Biochemist: Our target is a DUF4248 domain-containing protein from Parabacteroides, and the site mixes greasy and polar groups across helices and loops. How can a nanobody cover such a surface and make up for the water it displaces?

The target sequence is: MEQKAFVIRAYGVGELAGLYNPHLSHRGAVMQLRRWINHHGILKEKLAALGYHPGIRCFTPKQVACIVEHLGEP

The starting nanobody is: QVQLVESGGGLVQAGDSLRLSCAASGRTDSIFAVAWFRQAPGKEREFVAAIRWIVGRTYYADSVRGRFTISKDNAKNTVNLRMNSLKSEDTAIYYCAALETPNVDLLRRPEEYDYWGQGTQVTVSS

Structural biologist: All the structures and binding outcomes here are computed, and none is measured. Numbering runs sequentially along each chain, without an antibody scheme. Each trial edits the best design so far, the incumbent, and is compared with it.

Biochemist: What does P102L do in the binder's CDR3?

Structural biologist: Computed binding goes down sharply. The proline rests against target W36, whereas the leucine variant cannot be placed reliably. Proline's compact ring may both fit there and hold the loop in shape.

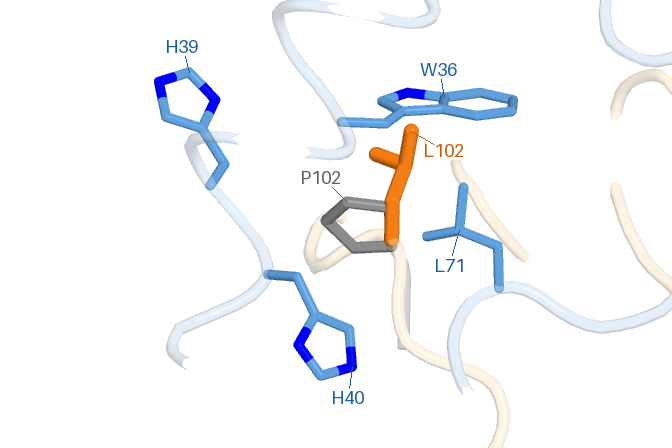
P102L laid onto the earlier pose, with the old side chain gray, the new one orange, and target W36, H39, H40 and L71 blue. The close-ups each come from a single predicted structure, whose polar contacts are dashed; the text counts only contacts that most of the models share.

Biochemist: And next door, N103H?

Structural biologist: It is predicted to impair binding. The asparagine lies against target H40 and hydrogen-bonds to it. Histidine can also form hydrogen bonds, but its ring may be too bulky here; there is no dependable pose to check.

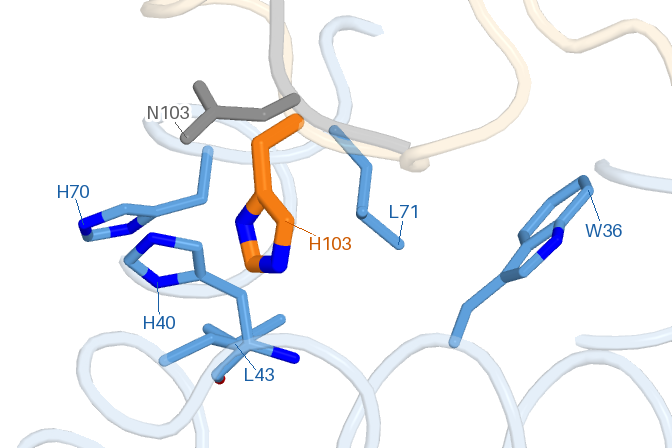
N103H near target W36, H40 and H70.

Biochemist: How does P102T fare?

Structural biologist: It ranks about the same, so proline stays. The binder takes a different pose, in which threonine touches target E69 and hydrogen-bonds to its backbone instead of meeting W36. The tie therefore doesn't show that threonine can do proline's job.

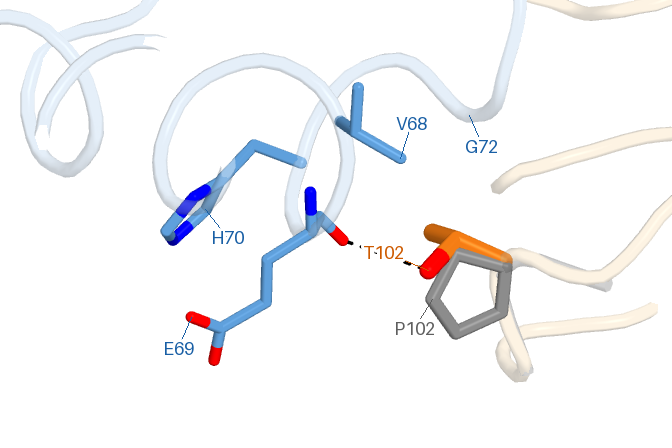
P102T near target E69 and H70, with the old binder laid onto the new pose.

Biochemist: What about R52N, in CDR2?

Structural biologist: That is a predicted loss. Arginine donates hydrogen bonds to the backbone of target L71 and E73. Asparagine is probably too short to span that distance, though the variant's placement is uncertain.

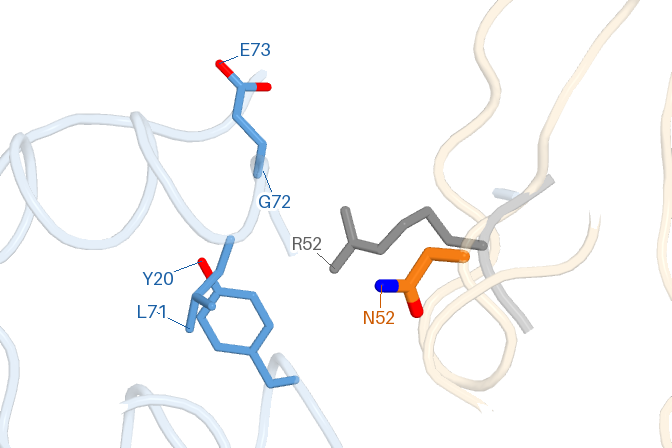
R52N near target Y20, L71 and E73.

Biochemist: In CDR1, what comes of F32L?

Structural biologist: Computed binding is essentially unchanged, and the edit is not kept. Phenylalanine sits against target W36, while leucine meets target H40 and H70 in a different pose. Again, similar rankings conceal different interfaces.

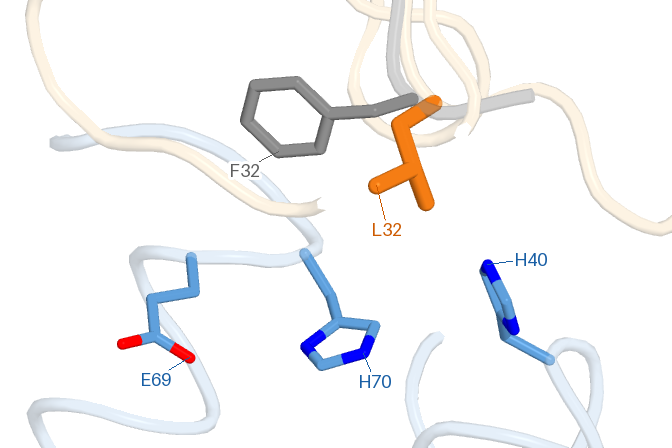
F32L near target H40, E69 and H70, with the old binder laid onto the new pose.

Biochemist: What happens with I54K in CDR2?

Structural biologist: It is expected to hurt. Isoleucine contacts target N21, and with lysine no clear arrangement emerges. A long, charged side chain may be costly to strip of water at this spot.

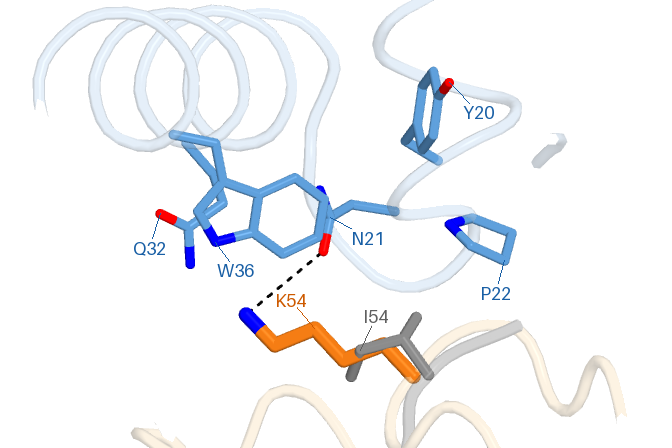
I54K near target Y20, N21 and P22.

Biochemist: And P102Q?

Structural biologist: It ranks far worse. The model offers no trustworthy replacement for proline's contact with target W36. Polar glutamine fares like greasy leucine, which suggests that shape or loop stiffness matters more than polarity.

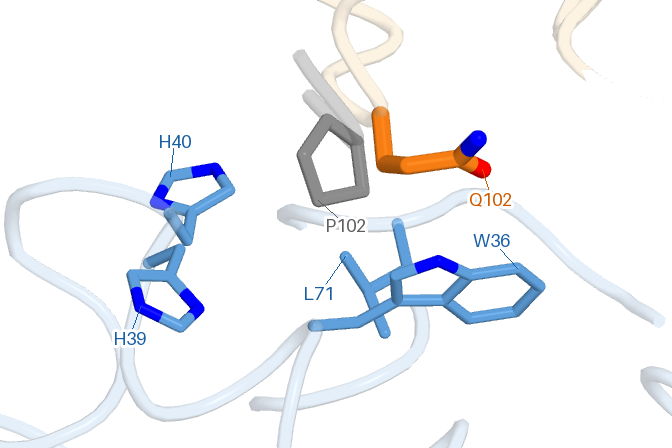
P102Q near target W36, H39 and H40.

Biochemist: What does F32A do?

Structural biologist: It brings a large predicted loss. Alanine removes the ring that meets target W36, and the binder finds no convincing pose. A lone methyl probably covers too little surface, whereas leucine has enough bulk for an alternative contact.

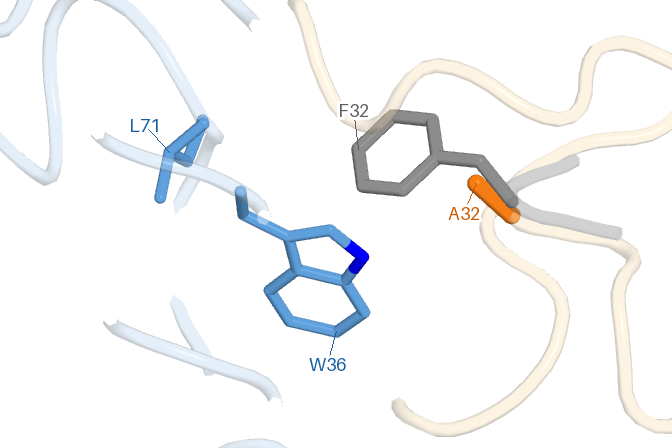
F32A near target W36 and L71.

Biochemist: How about R52K?

Structural biologist: Computed binding goes down, and the pose is unresolved. Lysine keeps the charge but lacks arginine's broad array of donors for the backbone of target L71 and E73. Positive charge alone seems insufficient.

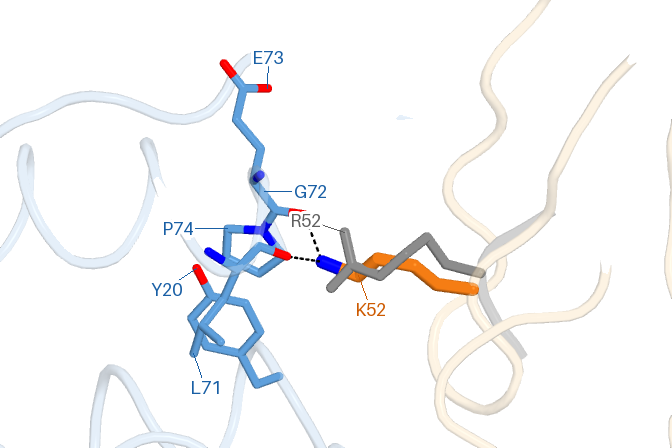
R52K near target L71, G72 and E73.

Biochemist: And I54T?

Structural biologist: Computed binding goes up greatly, making this the new incumbent. Threonine keeps the contact with target N21 and adds a hydrogen bond to the backbone of target Y20. Elsewhere, binder F32 gains contact with target L71, and binder P102 with target H40. Threonine branches like isoleucine but carries a hydroxyl close to the main chain. That short polar reach, unlike lysine's, may let the whole interface settle more snugly.

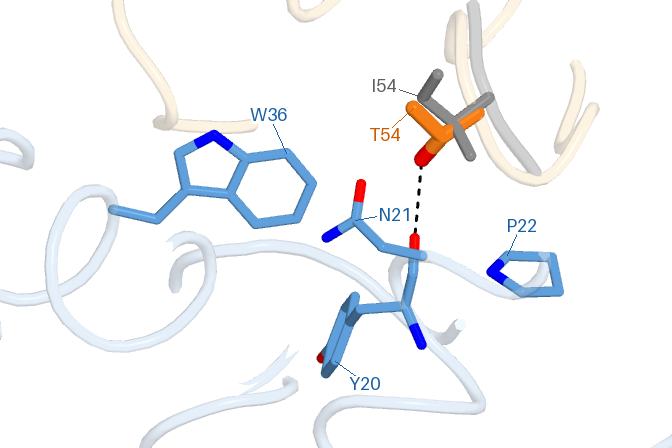
I54T near target Y20, N21 and P22.

Biochemist: With T54 in place, what does F32L do?

Structural biologist: Now it ranks far worse. The incumbent's phenylalanine touches both target W36 and L71, and the leucine variant has no reliable pose. Perhaps only the larger ring spans both. An edit that ties in one background can be costly in another.

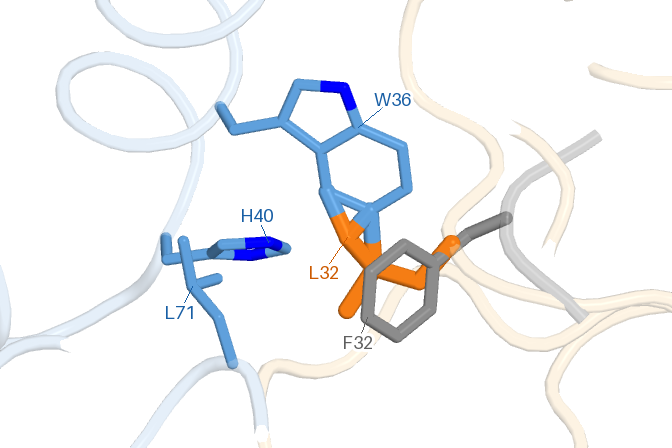
F32L near target W36, H40 and L71.

Biochemist: What about R52M?

Structural biologist: Predicted binding holds level, so arginine stays. Methionine gives up the bonds to the backbone of target L71 and E73 and leans on target Y20, while binder T54 gains a hydrogen bond to target N21. These contacts may repay the loss in a way that short asparagine and charged lysine cannot.

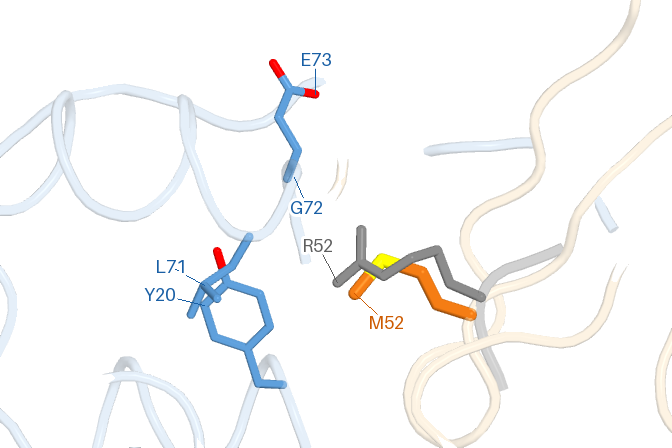
R52M near target Y20, L71 and E73.

Biochemist: How does P102D come out?

Structural biologist: It is predicted to impair binding severely. In the incumbent, proline nestles against target W36, H39 and H40. Aspartate would free the backbone and put a water-loving charge among those rings, a plausible penalty, although its own position is uncertain.

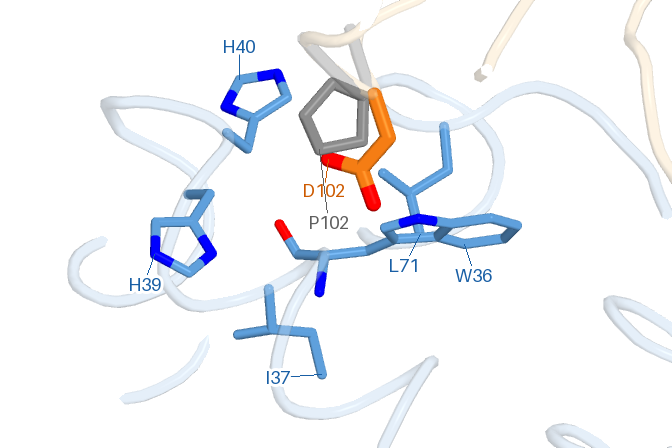
P102D laid onto the earlier pose, near target W36, H39 and H40.

Biochemist: And N103S?

Structural biologist: That is a predicted gain, and it joins I54T in the incumbent. Serine retains the hydrogen bond to target H40 without asparagine's packing against it. Given the loss with histidine, I infer that a small partner makes this bond with less crowding.

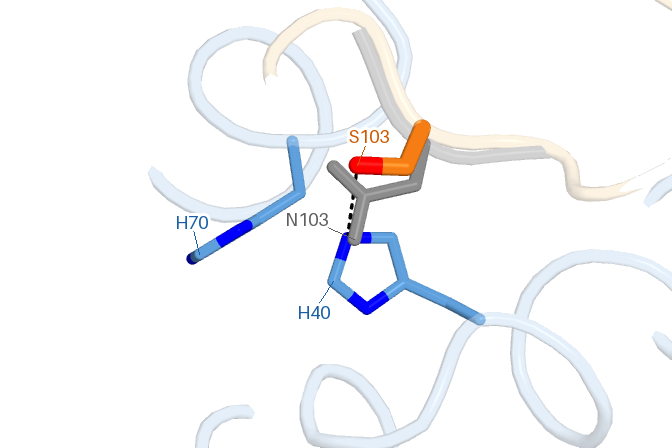
N103S near target H40 and H70.

Biochemist: What does Y59N do in CDR2?

Structural biologist: The ranking hardly moves, and tyrosine stays. Neither side chain makes a persistent contact with the target, which may be why so different a residue is tolerated.

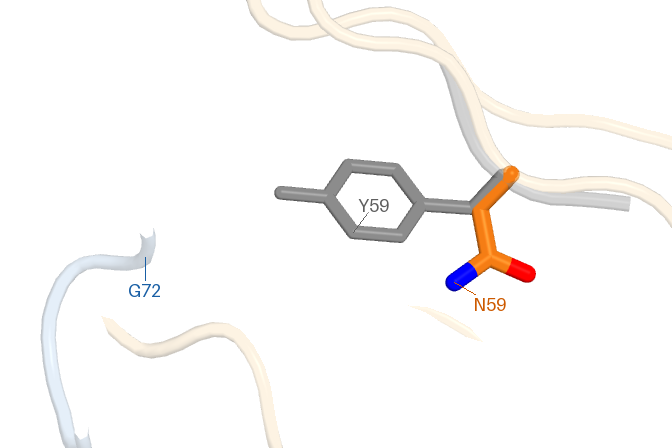
Y59N with target G72.

Biochemist: And G56H, in the same loop?

Structural biologist: It is expected to help, and it is carried forward. Glycine has no consistent target contact, and histidine only grazes target M1, E2 and Q3. Such faint contacts don't explain the gain.

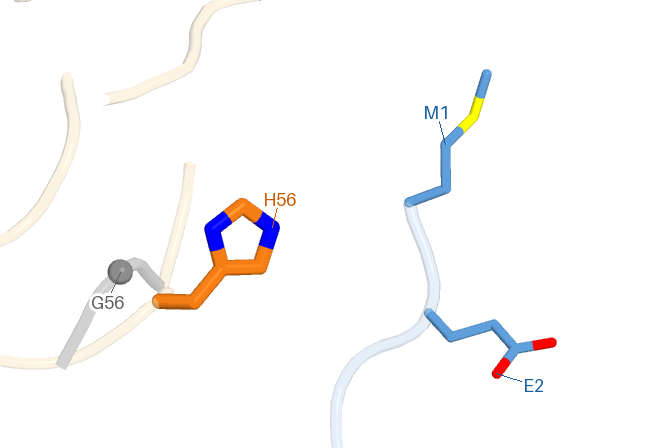
G56H near target M1 and E2.

Biochemist: Which design ranks best overall?

Structural biologist: I54T/G56H/N103S, which ranks far better than the start and has a confidently predicted interface.

Its sequence is: QVQLVESGGGLVQAGDSLRLSCAASGRTDSIFAVAWFRQAPGKEREFVAAIRWTVHRTYYADSVRGRFTISKDNAKNTVNLRMNSLKSEDTAIYYCAALETPSVDLLRRPEEYDYWGQGTQVTVSS

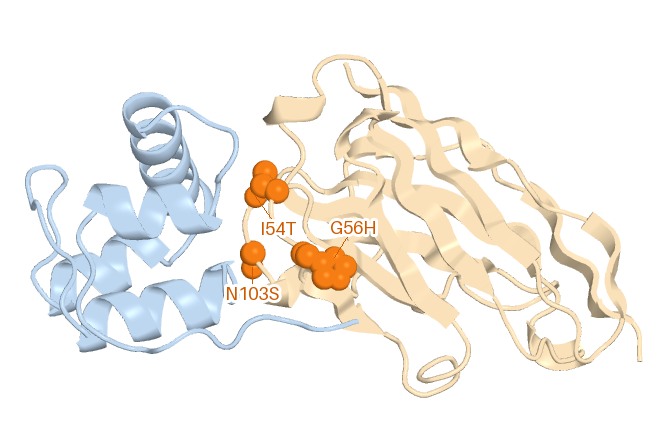
The final complex, with the target pale blue, the binder pale orange and the I54T/G56H/N103S side chains as orange spheres.

Biochemist: So what does this target want from a binder?

Structural biologist: The predictions favor close packing around target W36, together with hydrogen bonds to the target's backbone. For packing, they favor aromatic F32 against target W36 and L71, and compact P102 against target W36, H39 and H40. Small hydroxyl side chains suit binder positions 54 and 103, bonding to the target's Y20 backbone and to H40, respectively. Binder R52 reaches the backbone of target L71 and E73, though methionine ranks similarly through other contacts. Histidine is preferred to glycine at 56, for unclear reasons.

Several unedited binder residues also carry the modelled interface, so their alternatives are untested. V55 lies against target Y20 and P74, R57 forms a salt bridge with target E73, T58 hydrogen-bonds to target Q3, and V104 pairs backbone to backbone with target H70.

In the binder, the predictions argue against shrinking F32, putting leucine, glutamine or aspartate at 102, or using histidine at 103, lysine at 54, or asparagine or lysine at 52.